# Mutations in a nanobody designed against FliS

The starting design is a 126-residue nanobody (VHH) that the modelling cannot place reliably on its target, the flagellar protein FliS from an unclassified Planctomycetota bacterium. All structures and binding outcomes here are computational estimates, and none has been measured. Residues are numbered sequentially along each chain, rather than by an antibody scheme.

Target sequence: MSSKNPVAAYQETSLESAPPIKIVRLLYQSAIRRMEQARRLELPAQVAAFNEAIAKSDAIVTELRFSLDHSHSPDLCQRLEGLYLFVEERLGLAMGERNGEHLLPALTVMRTLLDAWEQVELQVGQAA

Starting nanobody: QVQLQESGGGLVMTGGSLRLSCAVSGRILAIFGMAWFRQAPGKEREFVSGMRWSGPSTYSADSVKDRFTISRDKTKNTVYLQMNSLKPEDTAVYYCAANIDDDEDGLQSGDDIVYWGQGTQVTVSS

## Ile100Arg/Ile113Phe

Relative to the starting design, Ile100Arg/Ile113Phe makes the nanobody a poorer predicted binder. Two CDR3 isoleucines give way to a cation and an aromatic ring. Neither design docks reliably, so contacts cannot explain the decline.

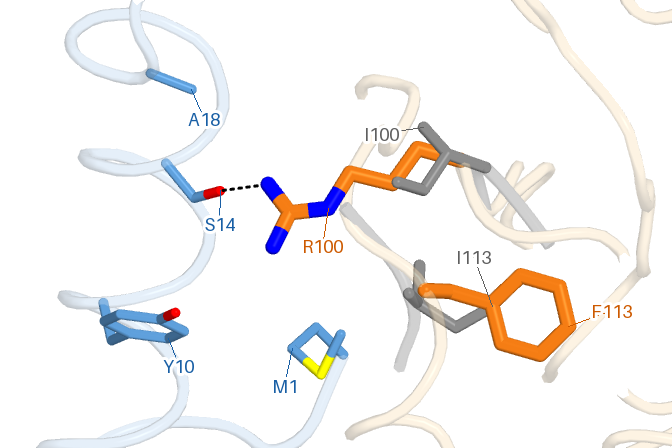
Ile100Arg/Ile113Phe near target Met1, Tyr10, Ser14 and Ala18, with the old binder laid onto the new pose; old side chains are gray, new ones orange and target residues blue. Here and below, any dashes link polar atoms that lie close in one sampled model; the discussion ignores those that don't recur across predictions.

## Asp102Val/Val114Thr

The Asp102Val/Val114Thr candidate is predicted to bind more weakly than the starting design. It removes a negative charge from CDR3 and adds a hydroxyl further along the loop. Its placement remains uncertain, and neither mutation can be singled out.

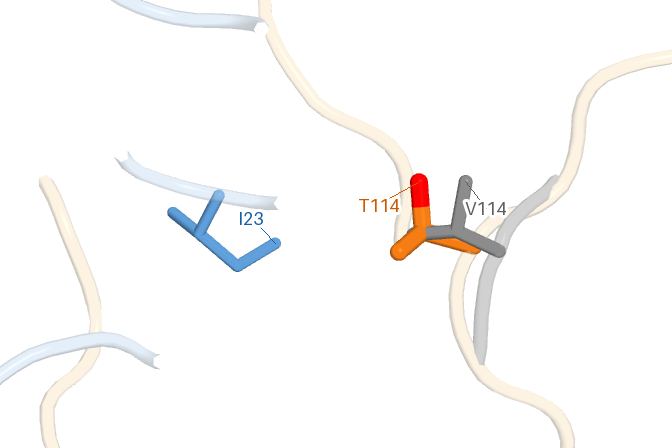
Val114Thr near target Ile23, with the old binder laid onto the new pose.

## Arg27Leu/Asp102Gln

Our model suggests that Arg27Leu/Asp102Gln hinders recognition of FliS. The pair removes a positive charge from CDR1 and a negative one from CDR3, and again no dependable interface emerges to interpret.

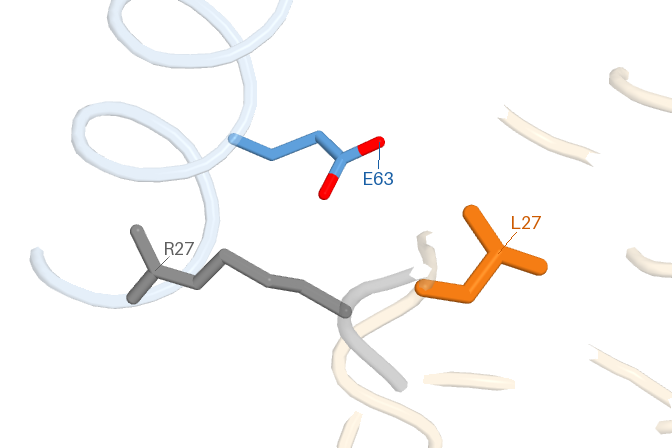
Arg27Leu near target Glu63, with the old binder laid onto the new pose.

## Ile31Phe/Asp102His

Ile31Phe/Asp102His is likely detrimental to binding. Rings in CDR1 and CDR3 leave the docking unresolved, and the starting design remains the best design so far. Every replacement of the binder's Asp102 to this point accompanies a decline, though always alongside another mutation.

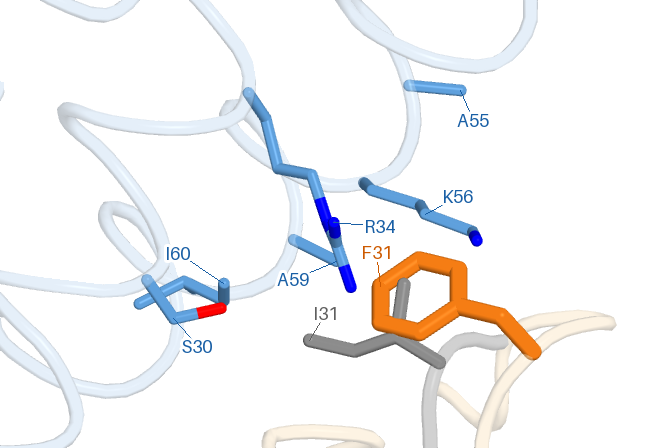
Ile31Phe with target Ser30, Arg34, Ala55, Lys56, Ala59 and Ile60.

## Ile100Pro/Gly106Arg

Ile100Pro/Gly106Arg boosts predicted binding and is carried forward. The nanobody now takes a defined position against the target's helices. Its Pro100 rests against target Leu27, Ser30 and Ile60, and its backbone hydrogen-bonds to target Arg34. The binder's Arg106 lies against target Arg33 despite their shared charge, as arginines can when they stack.

Adding proline and removing glycine both restrict a backbone, so a stiffer CDR3 may contribute, but the two mutations are not separated here.

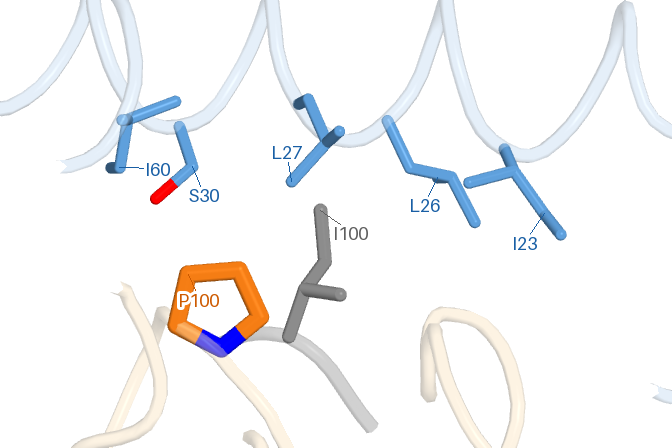
Ile100Pro with target Ile23, Leu26, Leu27, Ser30 and Ile60.

## Tyr115Asp

Relative to the best design so far, Tyr115Asp makes the nanobody a poorer predicted binder. Tyr115, at the end of CDR3, only grazes target Leu27 and Glu63, yet with aspartate the docking becomes uncertain. A carboxylate probably suits neither a leucine nor another acid, and the ring may also support the loop.

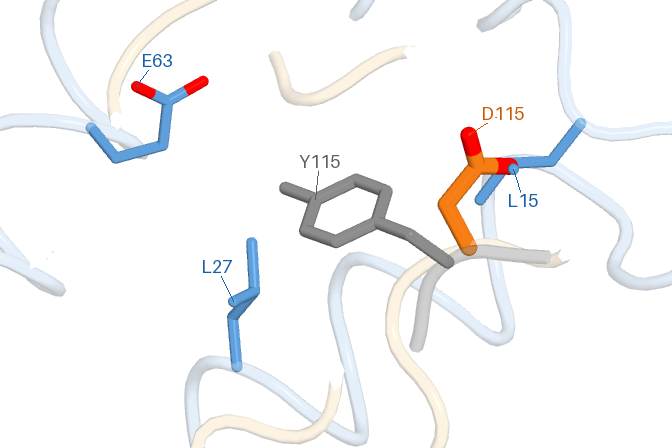
Tyr115Asp near target Leu15, Leu27 and Glu63, with the variant laid onto the earlier design's pose.

## Asp101Tyr

The Asp101Tyr candidate is predicted to bind far more weakly than the best design so far. Asp101 in CDR3 forms a salt bridge with target Arg33, which neutral, bulky tyrosine cannot reproduce, and the complex loses its defined arrangement. This single mutation suggests that the charge pair anchors the loop.

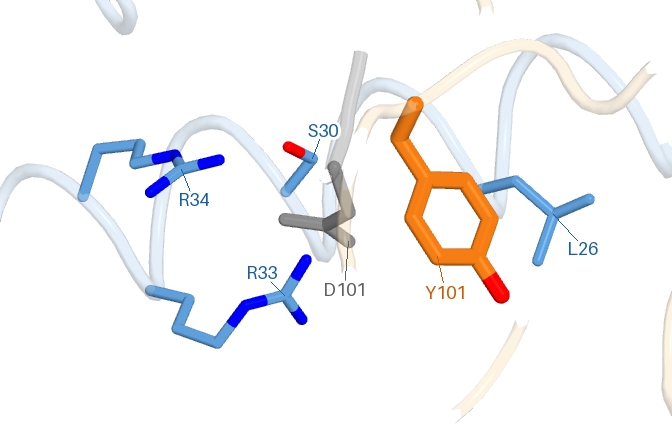
Asp101Tyr with target Leu26, Ser30, Arg33 and Arg34.

## Val114Ala

Our model suggests that Val114Ala enhances recognition, and it is kept. In CDR3, Val114 sits against target Ile23 and Leu26, whereas alanine only brushes them, along with target Ser17 and Ala18. Meanwhile Leu29 and Ala30 in the binder's CDR1 gain contact with target Glu63. The smaller side chain may let the nanobody settle better, trading local packing for contact elsewhere.

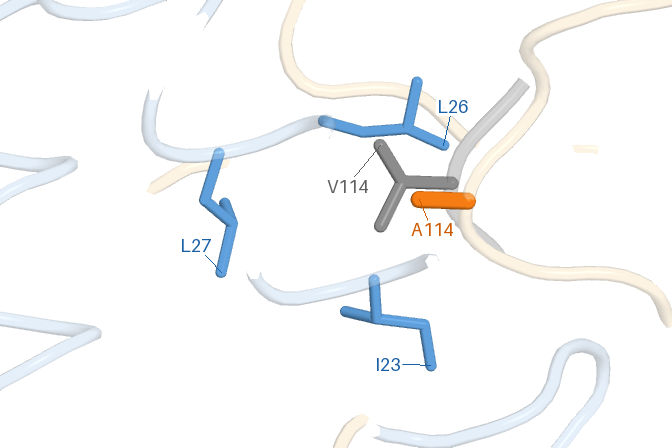
Val114Ala with target Ile23, Leu26 and Leu27.

## Trp53Leu/Asn99Ser

Trp53Leu/Asn99Ser is likely detrimental to binding relative to the best design so far. Neither position, in CDR2 and CDR3 respectively, consistently touches FliS before or after, but the nanobody moves. Its Ile31 gains contact with target Ala59, its Pro100 reaches target Leu26, and its Asp101 pairs with target Arg34.

In exchange, the binder's Arg27 loses target Phe66 and Ser67, and its Leu29 loses target Ala59. These CDR1 losses may outweigh the gains.

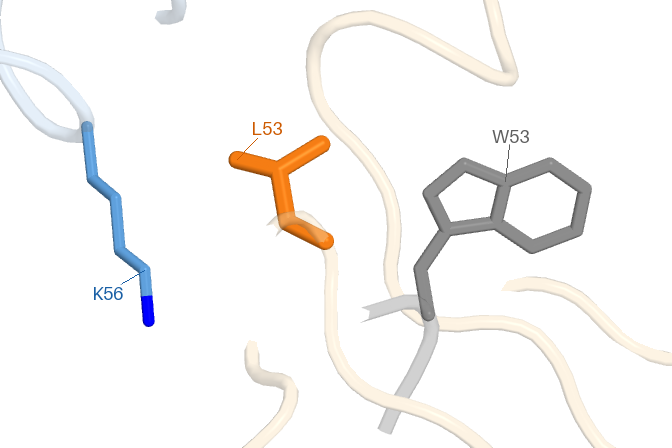
Trp53Leu with target Lys56.

## Gln108Lys

Gln108Lys greatly reduces predicted binding. Neither residue at this CDR3 position holds a contact with FliS, so the effect appears indirect, perhaps through the new cation disturbing an acidic loop. The nanobody repositions, gaining contacts with target Ile60, Arg34 and Lys22, but its Arg27 again leaves target Phe66 and Ser67, and its Leu29 leaves target Ala59.

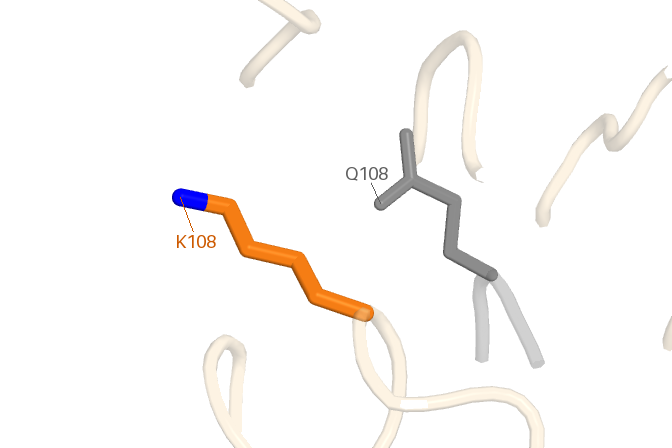
Gln108Lys, with no target residue close enough to be drawn.

## Ala30Ser/Asp111Lys

Relative to the best design so far, Ala30Ser/Asp111Lys makes the nanobody a much poorer predicted binder. Ala30 in CDR1 nestles against target Ile60 and Glu63, and the backbone of Asp111 in CDR3 hydrogen-bonds to target Lys22. Both replacements lose these contacts. Serine may be too polar beside the isoleucine, and lysine may be repelled by target Lys22.

The nanobody also shifts, gaining contacts through Ile31 and Pro100 while CDR1 loses others with target Lys56, Thr62 and Ser67.

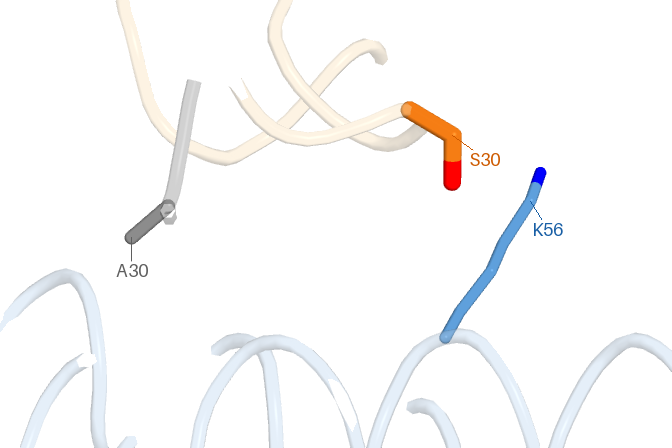
Ala30Ser near target Lys56, with the old binder laid onto the new pose.

## Trp53Leu/Asn99Ser/Pro100Val

The Trp53Leu/Asn99Ser/Pro100Val candidate is a stronger predicted binder than the best design so far, and all three mutations are kept. Leu53 and Ser99 still make no lasting contact. Where proline meets target Leu27, Ser30, Ile60 and Arg34, valine lies against target Leu26 and Leu27 and makes a backbone hydrogen bond to target Ser30. The binder also gains salt bridges from Asp101 to target Arg34 and from Asp112 to target Arg33, and its Ala114 closes on target Ile23.

Because Trp53Leu/Asn99Ser alone fares worse, Pro100Val accounts for the reversal in this background. Valine plausibly suits the two leucines, and it restores the backbone NH that proline lacks.

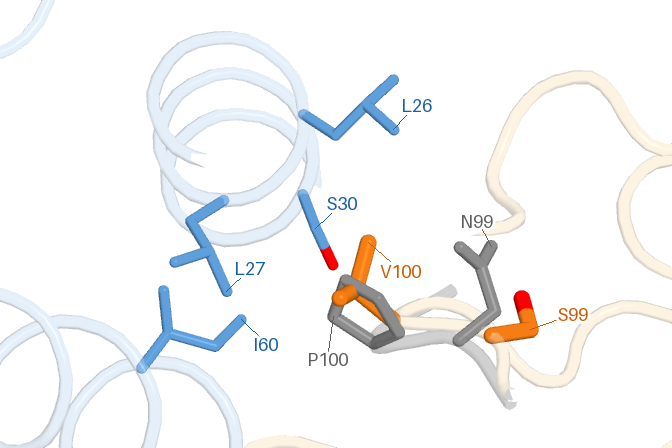
Pro100Val and Asn99Ser with target Leu26, Leu27, Ser30 and Ile60.

## Asp102Arg/Ala114Phe

Our model suggests that Asp102Arg/Ala114Phe severely hinders recognition. The binder's Asp102 bridges target Arg34 and Lys56, and its Ala114 sits against target Ile23. After mutation, no reliable docking remains. Arginine would face two like charges and phenylalanine may crowd a site where alanine outperforms valine, so either could be responsible.

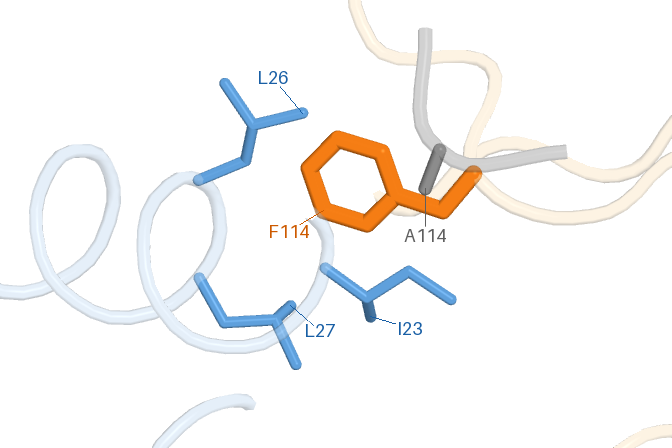
Ala114Phe with target Ile23, Leu26 and Leu27.

## Ser54Val/Tyr115Arg

Ser54Val/Tyr115Arg is likely very detrimental to binding. Ser54 in CDR2 skims target Glu52 and Tyr115 in CDR3 leans on target Ile23. Neither replacement keeps its contact, and the binder's Arg106 also parts from target Arg33. Together with Tyr115Asp, this suggests that charge suits position 115 poorly, although Ser54Val may share the cost.

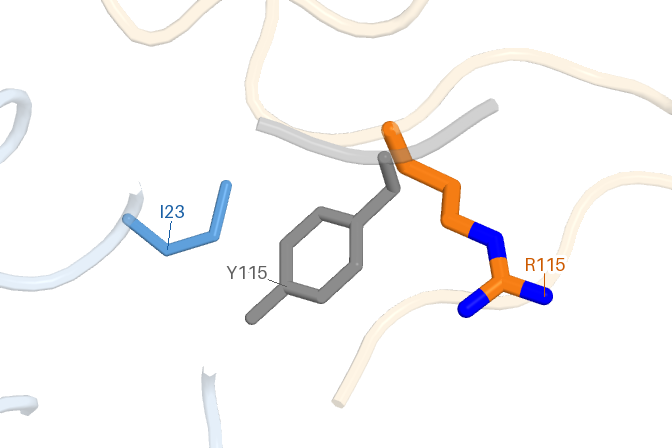
Tyr115Arg with target Ile23.

## Arg27Leu/Arg106Asp

Arg27Leu/Arg106Asp sharply reduces predicted binding. The binder's Arg27 forms a salt bridge with target Glu63, lies against target Phe66 and hydrogen-bonds to target Ser67. Leucine still touches Glu63 and Phe66 but makes neither polar bond, and the binder's Leu29 loses target Glu63. Asp106 might seem a natural partner for target Arg33, yet it fails to keep the contact that arginine makes.

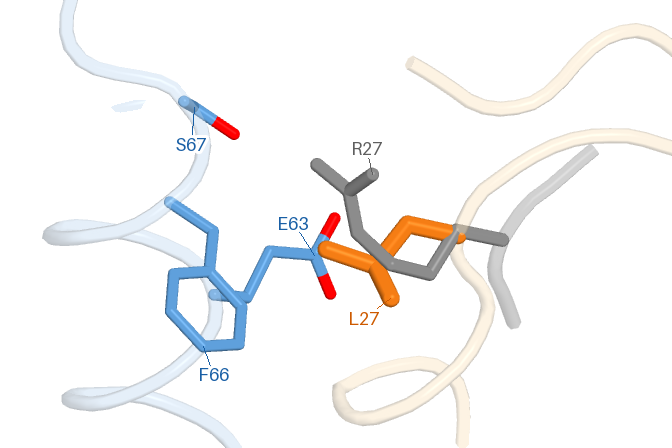
Arg27Leu with target Glu63, Phe66 and Ser67.

## Ser57Thr/Arg106Gly

Relative to the best design so far, Ser57Thr/Arg106Gly makes the nanobody a much poorer predicted binder. Position 57 in CDR2 has no persistent contact in either form. Restoring glycine at 106 removes the contact with target Arg33, and the binder's Asp112 loses its salt bridge to that residue too. Arg106 may therefore help organize the loop, though it is never changed alone.

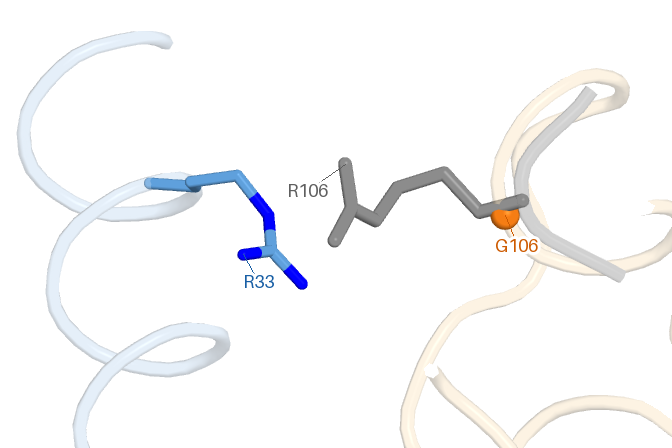
Arg106Gly with target Arg33.

## Ile28Thr/Ser109Asp

The Ile28Thr/Ser109Asp candidate is a stronger predicted binder than the best design so far and replaces it. Neither position, in CDR1 and CDR3 respectively, consistently touches FliS before or after. Elsewhere, the binder's Asp101 gains contact with target Ser30, and the backbone of its Asp111 hydrogen-bonds to target Lys22.

Salt bridges are lost from the binder's Arg52, Asp102 and Asp112 to target Glu52, Arg34 and Arg33, respectively. The contacts do not readily explain the improvement.

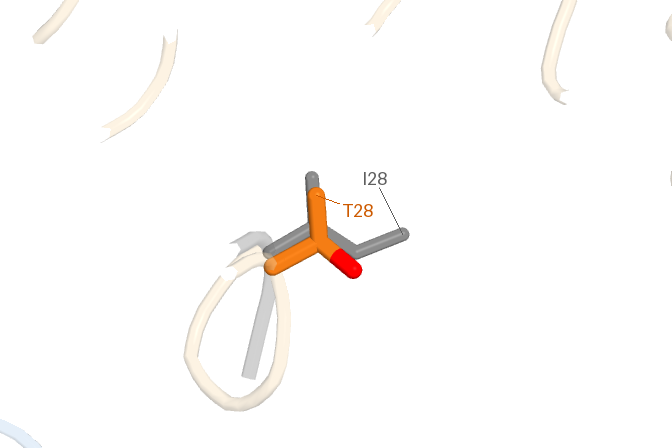
Ile28Thr, with no target residue close enough to be drawn.

## The final design

The best design overall carries Ile28Thr/Trp53Leu/Asn99Ser/Ile100Val/Gly106Arg/Ser109Asp/Val114Ala. It is predicted to bind far better than the starting design, and its interface is modelled with confidence.

Final nanobody: QVQLQESGGGLVMTGGSLRLSCAVSGRTLAIFGMAWFRQAPGKEREFVSGMRLSGPSTYSADSVKDRFTISRDKTKNTVYLQMNSLKPEDTAVYYCAASVDDDEDRLQDGDDIAYWGQGTQVTVSS

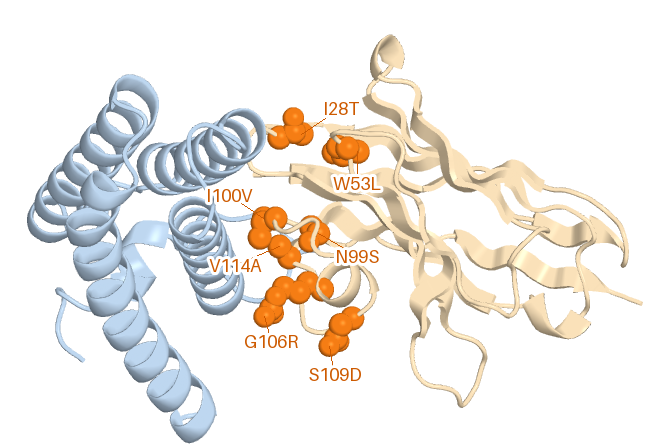
The whole final complex, with FliS in pale blue, the nanobody in pale orange and side chains that differ from the start as orange spheres.

## What FliS wants from a binder

The predictions favor an acidic CDR3 facing the target's basic patch. The binder's Asp101 pairs with target Arg33 and Arg34, its Asp102 with target Lys56, and its Asp103 with target Arg34. Asp101 has the most direct support from mutation. Arginine is favored at binder position 106, against target Arg33, despite the like charges.

Beside this patch, the target's hydrophobic surface favors valine at binder position 100 against Leu26 and Leu27, and tyrosine at 115 against Ile23. Small alanine is preferred at 114, where the backbone bonds to that of target Ala18. The binder's Asp111 backbone and framework Gln118 complete this edge at target Lys22 and Glu16.

In CDR1, the predictions favor Arg27 for its combined contacts with target Glu63, Phe66 and Ser67. The binder's nonpolar Leu29, Ala30 and Phe32 cover the target helix from Lys56 to Phe66.

The predictions argue against losing the acid at 101, placing a charge at 115 or introducing lysine at 108. Less certainly, because these mutations come in pairs, they disfavor cations at 102 and 111, bulk at 114, and removal of either Arg27 or Arg106. Changes that dislodge CDR1 are best avoided, even at positions that do not themselves touch FliS.